Designing a Minibinder Against Bacterial PhnA

The site on the bacterial protein PhnA posed a mixed chemical problem. Its helices and loops presented acidic side chains, which favor water or a positive partner, beside a tryptophan and small nonpolar residues, which favor burial. A binder had to accommodate both on one surface.

Target sequence: MAKGYEAHQERLAEIGRLGKELGRRAGFACEWCGAKEELRPVDTAPERPVELEALLLLCRRCRDLYGGASEPPERLRHLEGALWSGEPVVARSAARLLRRLGAAWAEEVIEQAGIDLD

Starting binder, a helical protein of 90 residues: MPIWRRLLRQLREENKDDPELIRKLDRLEELVLEDPSSEEGKKEAKRIYKEIAKRLKANYGDQLKRSPAAREMLRILKEEIEEVFRRASQ

Predicted structure:
Amino acid sequence: MAKGYEAHQERLAEIGRLGKELGRRAGFACEWCGAKEELRPVDTAPERPVELEALLLLCRRCRDLYGGASEPPERLRHLEGALWSGEPVVARSAARLLRRLGAAWAEEVIEQAGIDLD
Amino acid sequence: MPIWRRLLRQLREENKDDPELIRKLDRLEELVLEDPSSEEGKKEAKRIYKEIAKRLKANYGDQLKRSPAAREMLRILKEEIEEVFRRASQ
Repeated sequence: MAKGYEAHQERLAEIGRLGKELGRRAGFACEWCGAKEELRPVDTAPERPVELEALLLLCRRCRDLYGGASEPPERLRHLEGALWSGEPVVARSAARLLRRLGAAWAEEVIEQAGIDLD
Repeated sequence: MPIWRRLLRQLREENKDDPELIRKLDRLEELVLEDPSSEEGKKEAKRIYKEIAKRLKANYGDQLKRSPAAREMLRILKEEIEEVFRRASQ
């Protein structure tokens, strides 16, 4: 549909306009793992108007994980710090990933970090 | 002085400019001290701790993300308070 293409292009442009603010918020590093290469925005709420508070800045590996890739939970312990992020979108998305992958070690941290997933 | 009280004192000192957090820290201390055998008090203390954690993440998010020592302080605080409630229930 022509309207769908135009809306999609406008959405991409708005995400691009937010890129500097997102980069500064993230310290120009992956908001999950801290990697500094191949950083791209991820929109966690594509059904809503674009807003900075729903964007993540993630490296390629973490974008793959966000998109459904699996890794053994024991290889993801380095994501514990993301659960303590002061940005709700970062902490919640990391918690959802770790629960999806069955990371039992993360459940105690999710509780300690006060993360509400409901 | 028990370690959980020392940690609450440290948090108050570091956050003098955050009166909402100070009120929550004071309320948590009050709940633990007044009647640690109370199940209502225990449940409320858990709720207050969760609110404290959320506010600390807003105030210290980057430090908590990068510092295992900072996270360990909060783990110890939570566990020590839970131990006070557990002992009072014996």

All structures and binding effects described here were computed rather than measured. Each variant was built on the best design so far and compared with it, and edited residues always belonged to the binder.

1. The first edit put lysine in place of Arg75, which lay against the target's Gln112 from the binder's fifth helix. So edited, the binder was predicted to bind about as strongly, and arginine stayed. Lysine kept that contact and added a salt bridge to the target's Glu80, without evident benefit.

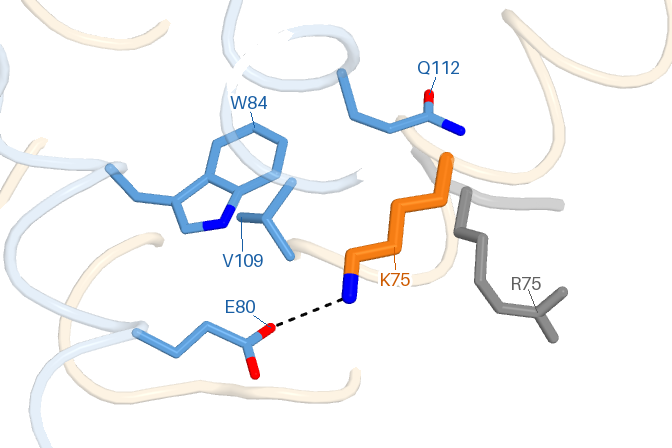
Lysine (orange) in place of Arg75 (gray), with target residues Glu80, Trp84, Val109 and Gln112 (blue). In every panel, a dashed line is a polar contact in that particular model; the text counts only contacts that most of the models share.

2. Three edits came together: phenylalanine in place of Lys78, arginine in place of Glu79 and leucine in place of Glu82. Lys78 had touched the target's Gln112 and paired with Glu111, Glu79 had sat near the like-charged Glu108, and Glu82 had no lasting contact. For this variant, predicted binding was higher, and all three were carried forward. Phe78 covered the target's Glu111 and Gln112, Arg79 and Arg75 formed salt bridges to Glu108 and Glu80 respectively, and Leu82 stayed clear. Relieved repulsion and nonpolar packing were both plausible causes.

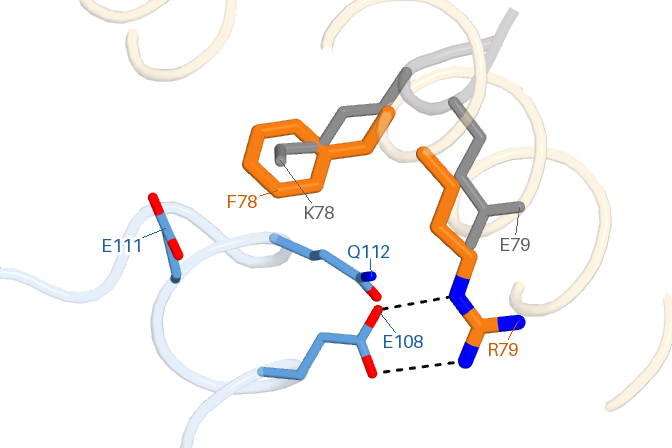
Phenylalanine in place of Lys78 and arginine in place of Glu79, with target Glu108, Glu111 and Gln112.

3. This variant had arginine in place of Ala58, which grazed the target's Gly86, and tryptophan in place of Lys65, which hydrogen-bonded to the target's Glu31 backbone and rested on Gly81. Carrying both, the binder was greatly impaired in predicted binding, and neither was kept. No reliable complex emerged, leaving crowding or the missing hydrogen bond as conjectures.

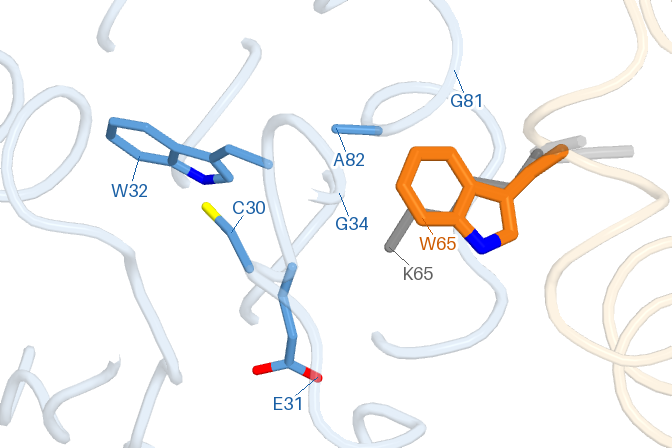
Tryptophan in place of Lys65, with target Glu31, Trp32, Gly81 and Ala82.

4. Next came arginine in place of Lys46, leucine in place of Lys57 and asparagine in place of Lys65. Lys46 had brushed the target's Glu111, and Lys65 had reached Glu31. Lys57 had hydrogen-bonded to the backbone of the target's Leu83 and Ala113 while touching Trp84 and Ser85. Against the best design so far, these edits sharply lowered predicted affinity and were dropped. The binder's placement became uncertain, perhaps because leucine could not donate those bonds and asparagine had a shorter reach.

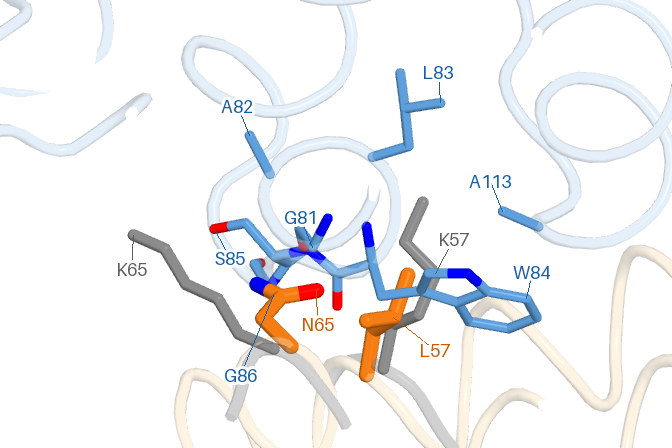
Leucine in place of Lys57 and asparagine in place of Lys65, overlaid on the earlier pose with target Gly81, Leu83, Trp84 and Ala113.

5. A single edit put lysine in place of Arg71, which paired with the target's Glu80 and lay against Gly81 and Trp84. It seemed to leave predicted affinity far lower, so arginine remained. No dependable pose was found. Since the charge was preserved, arginine's flat guanidinium group probably mattered, being suited to meeting a carboxylate and an aromatic ring at once.

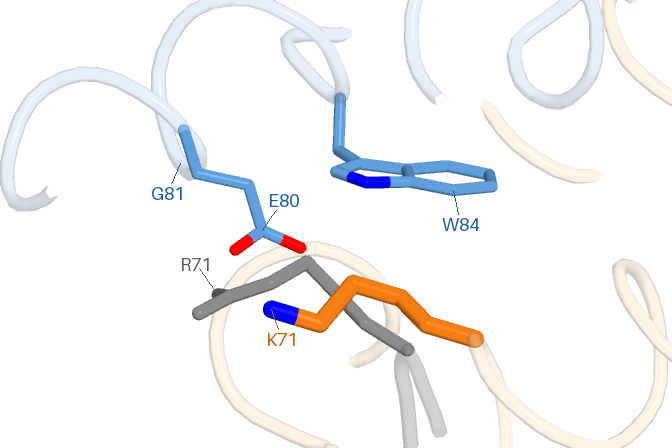
Lysine in place of Arg71, with target Glu80, Gly81 and Trp84.

6. Lysine in place of Arg71, the partner of the target's Glu80, was now combined with asparagine in place of Ala53, which touched the target's Ala113. With these edits, the binder was expected to bind far less strongly, and both were discarded. The pose was again unresolved. Lysine alone had done as much, so little was learned about asparagine.

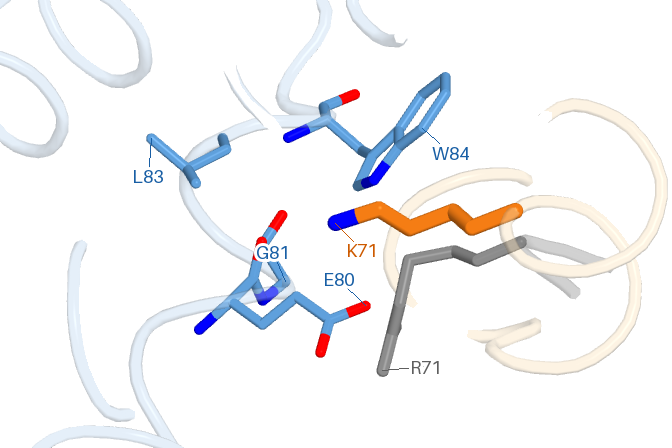
Lysine in place of Arg71, overlaid on the earlier pose with target Glu80, Gly81, Leu83 and Trp84.

7. Histidine was tried in place of Arg79, the salt-bridge partner of the target's Glu108. For this edit, computed binding was roughly steady, and arginine was retained. His79 made no lasting contact, and Arg75 lost its bridge to the target's Glu80. Both pairings therefore looked dispensable here, suggesting that a positive charge at 79 had not driven the earlier gain.

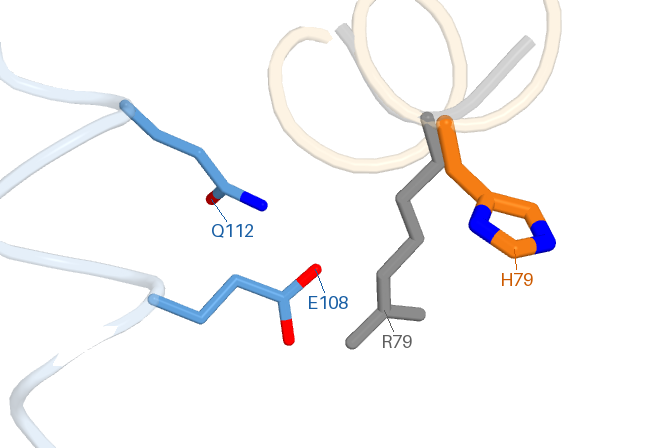
Histidine in place of Arg79, with target Glu108 and Gln112.

8. The edits were methionine in place of Lys57, which bonded to the target's Leu83 and Ala113 backbone, and asparagine in place of Ala58, at the edge of the target's Gly86. Carrying them, the binder was severely impaired in modelled binding, and they were set aside. No credible pose remained. Methionine mimics lysine's length but lacks its amine, a likely cause, though asparagine could have contributed.

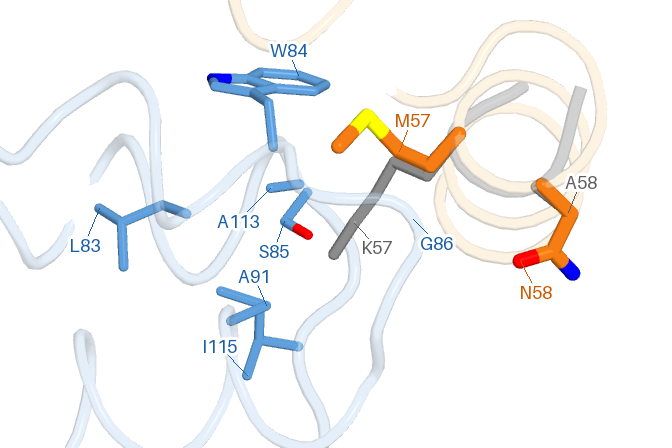
Methionine in place of Lys57 and asparagine in place of Ala58, overlaid on the earlier pose with target Leu83, Trp84, Gly86 and Ala113.

9. This variant combined proline in place of Ala53, valine in place of Ala58 and methionine in place of Leu64. The old residues had met the target's Ala113, Gly86 (faintly) and Trp84, respectively. Relative to the best design so far, the edits greatly lowered predicted affinity, and none survived. The complex could not be modelled with confidence. Proline may have disrupted the binder's third helix, although it was not tested alone.

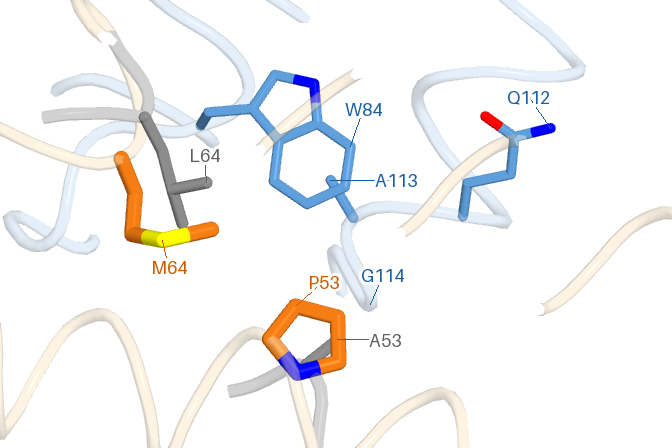
Proline in place of Ala53 and methionine in place of Leu64, overlaid on the earlier pose with target Trp84, Gln112, Ala113 and Gly114.

10. Isoleucine went in place of Lys65, which touched the target's Gly81 and bonded to its Glu31 backbone. This appeared to leave computed affinity much lower, and lysine stayed. Ile65 nestled against the target's Gly81 and Ser85 but made no hydrogen bond. Packing apparently could not replace the long-reaching amine, which tryptophan and asparagine had also lacked.

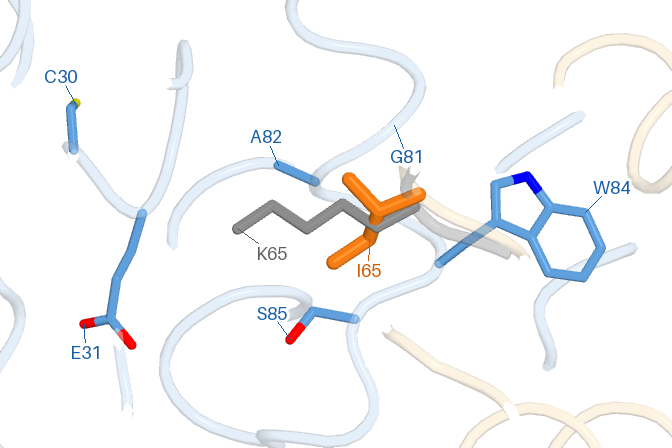
Isoleucine in place of Lys65, with target Glu31, Gly81, Ala82 and Ser85.

11. Valine in place of Ala53, which touched the target's Ala113, came with arginine in place of Gly61, a loop residue that skimmed the target's Trp84 and Gly86. So edited, the binder was predicted to bind more strongly, and this became the best design so far. Val53 still met Ala113, perhaps more snugly, while Arg61 made a backbone-to-backbone hydrogen bond with Gly86 and a salt bridge with the target's Glu87. The binder's Lys65 also reached the target's Ala82, and Arg75 reached Trp84 and Glu108. Either edit could have been responsible.

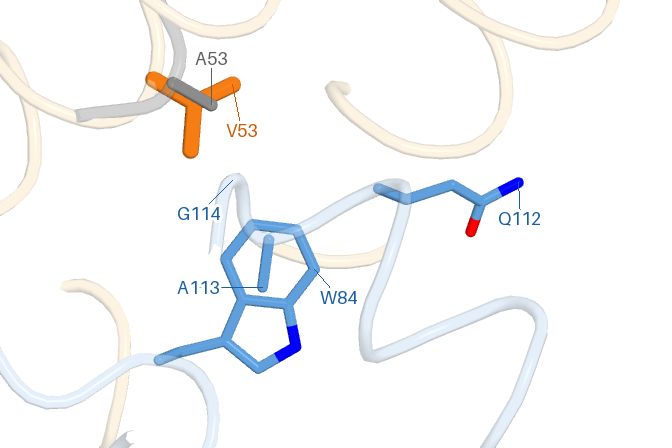
Valine in place of Ala53, with target Trp84, Gln112, Ala113 and Gly114.

12. Lysine in place of Arg75 was tried again. By now the arginine paired with the target's Glu80 and Glu108, touched Trp84 and hydrogen-bonded to Gln112. For this edit, predicted binding was higher, and it was adopted. Lys75 kept the Glu80 bridge and lay along Trp84 and Gln112, but the other polar links vanished, as did Lys65's contact with the target's Ala82. The contacts did not explain the gain, but a once neutral edit evidently depended on its surroundings.

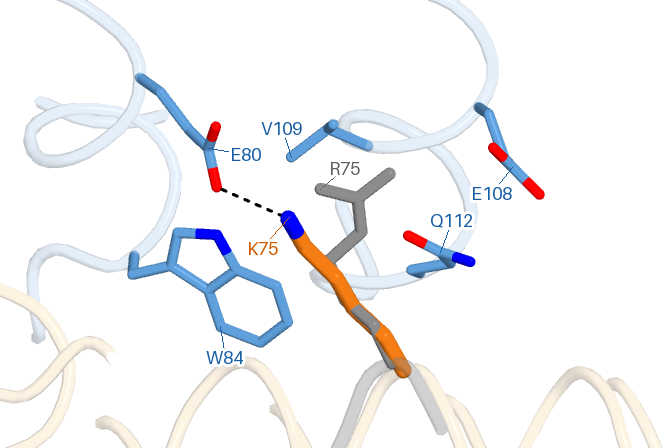
Lysine in place of Arg75, with target Glu80, Trp84, Glu108 and Gln112.

13. This variant had serine in place of Lys50, which paired with the target's Glu111 and touched Gly114, and alanine in place of Leu74, which rested on the target's Trp84. Carrying both, the binder was essentially unchanged in predicted binding, and neither was taken up. Ala74 still reached Trp84, Ser50 only brushed Gly114, and Lys57 gained contact with the target's Ser85. Salt bridges from 50 to Glu111 and from Lys54 to the target's Asp116 disappeared, so they probably contributed little.

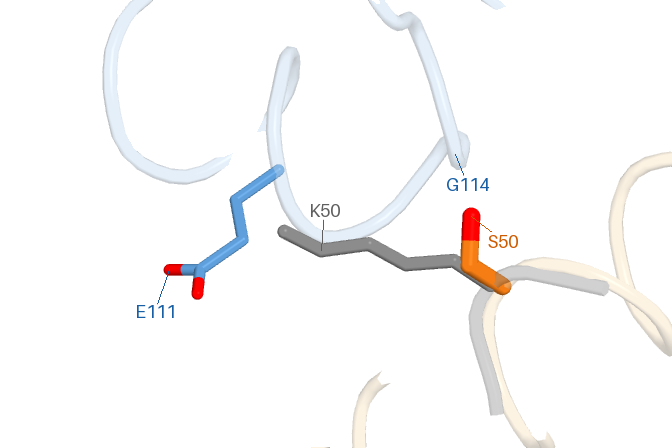
Serine in place of Lys50, with target Glu111 and Gly114.

14. Asparagine went in place of both Leu74 and Lys75. Each had touched the target's Trp84, and Lys75 had also met Glu80 and Gln112. With the best design so far as the baseline, the pair steeply lowered expected affinity and was rejected. Asn74 still touched Trp84, whereas Asn75 held only Gln112, through packing and a hydrogen bond. The binder's Lys46, Tyr49 and Lys65 also lost contacts. Short polar side chains probably covered the tryptophan poorly, and asparagine tends to weaken helices.

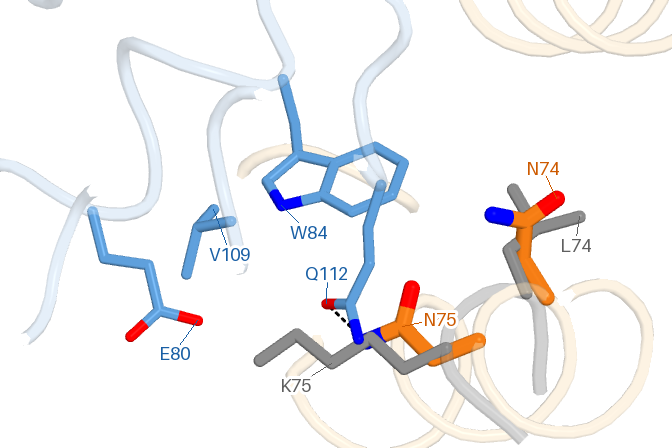
Asparagine in place of Leu74 and Lys75, with target Glu80, Trp84, Val109 and Gln112.

15. Methionine was tried in place of Leu74, on the target's Trp84. This seemed to leave modelled affinity about where it was, and leucine stayed. Met74 made the same contact, suggesting that this position accepted nonpolar side chains of various sizes.

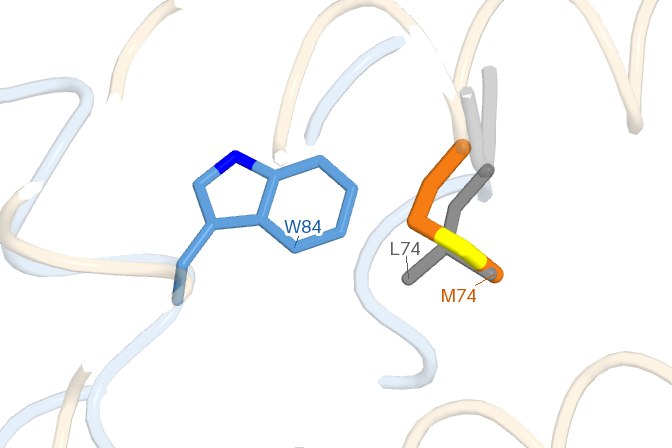
Methionine in place of Leu74, with target Trp84.

16. Alanine in place of Val53, which pressed on the target's Ala113, accompanied glutamate in place of Asp62, which had no persistent target contact. With these edits, the binder was predicted to bind less strongly, so both were dropped. Ala53 only grazed the target's Gln112, Ala113 and Gly114, Glu62 brushed Ser85, and Lys54 gained contact with Gly114. Looser packing at 53 was a plausible cause, though glutamate's share was unknown.

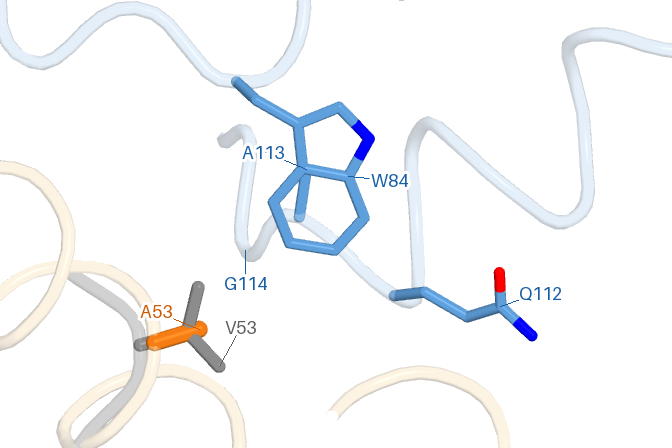
Alanine in place of Val53, with target Trp84, Gln112, Ala113 and Gly114.

17. Methionine in place of Leu74, against the target's Trp84, was paired with leucine in place of Lys24, which made no regular target contact from the second helix. For this pair, computed binding was far lower, and neither was kept. Met74 held Trp84 and Leu24 stayed clear, but the binder's Leu64 left Trp84, and Lys46 and Lys54 lost their bridges to the target's Glu111 and Asp116. Methionine alone had been neutral, which implicated Leu24, perhaps through a shift in the binder's fold.

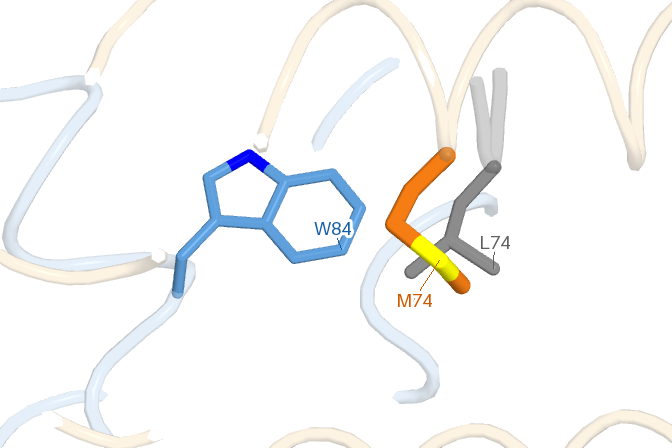
Methionine in place of Leu74, with target Trp84.

18. Alanine was put in place of Arg71, which paired with the target's Glu80 and lay on Trp84. Carrying it, the binder was greatly impaired in predicted binding, and arginine remained. Ala71 made no stable contact and Leu64 left Trp84. Lys65 traded the target's Glu31 and Gly81 for the Arg25 backbone, while Arg61 leaned on the target's Glu87. Together with the lysine result, this suggested that Arg71 set the binder's position.

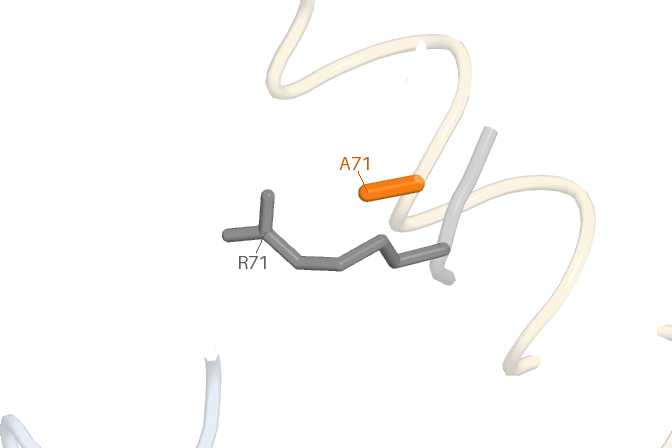
Alanine in place of Arg71, with the old binder overlaid on the new pose and no target residue near enough to draw.

The best design overall was variant 12, which differed from the start by Val53, Arg61, Lys75, Phe78, Arg79 and Leu82. It was predicted to bind far better than the starting binder, with a confidently modelled interface, although Arg61's earlier contacts were not part of that interface.

Final sequence: MPIWRRLLRQLREENKDDPELIRKLDRLEELVLEDPSSEEGKKEAKRIYKEIVKRLKANYRDQLKRSPAAREMLKILFREILEVFRRASQ

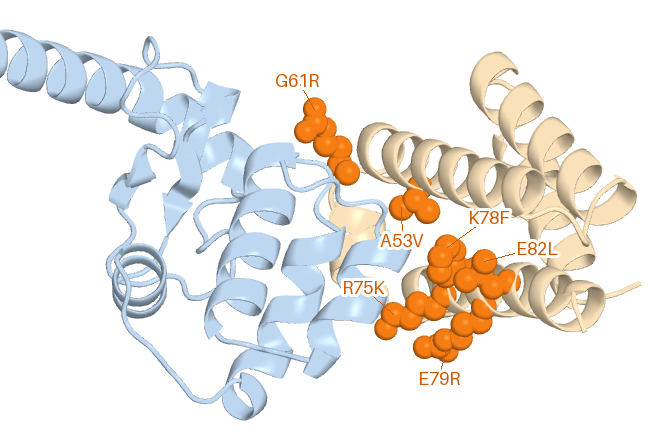
The final complex, with the target in pale blue, the binder in pale orange and side chains that differ from the start as orange spheres.

The predictions favored a binder that surrounded the target's Trp84 and reached nearby polar groups with long, positive side chains. The clearest preferences were arginine at binder position 71, for the target's Glu80 and Trp84, and lysine at 65, for its Glu31 backbone. Lysine at 57, bonded to the target's Leu83 and Ala113 backbone, also appeared important, though it was never edited alone.

Around these anchors, the models favored nonpolar side chains at 64 and 74 and lysine at 75 against Trp84. Valine at 53 and phenylalanine at 78, each introduced alongside other edits, packed on the target's stretch from Glu111 to Ala113. Salt bridges from 50, 54 and 79 seemed optional. The predictions argued against replacing the anchors, even with the same charge, and more tentatively against proline at 53, paired asparagines at 74 and 75, and leucine at 24, despite its lack of target contact.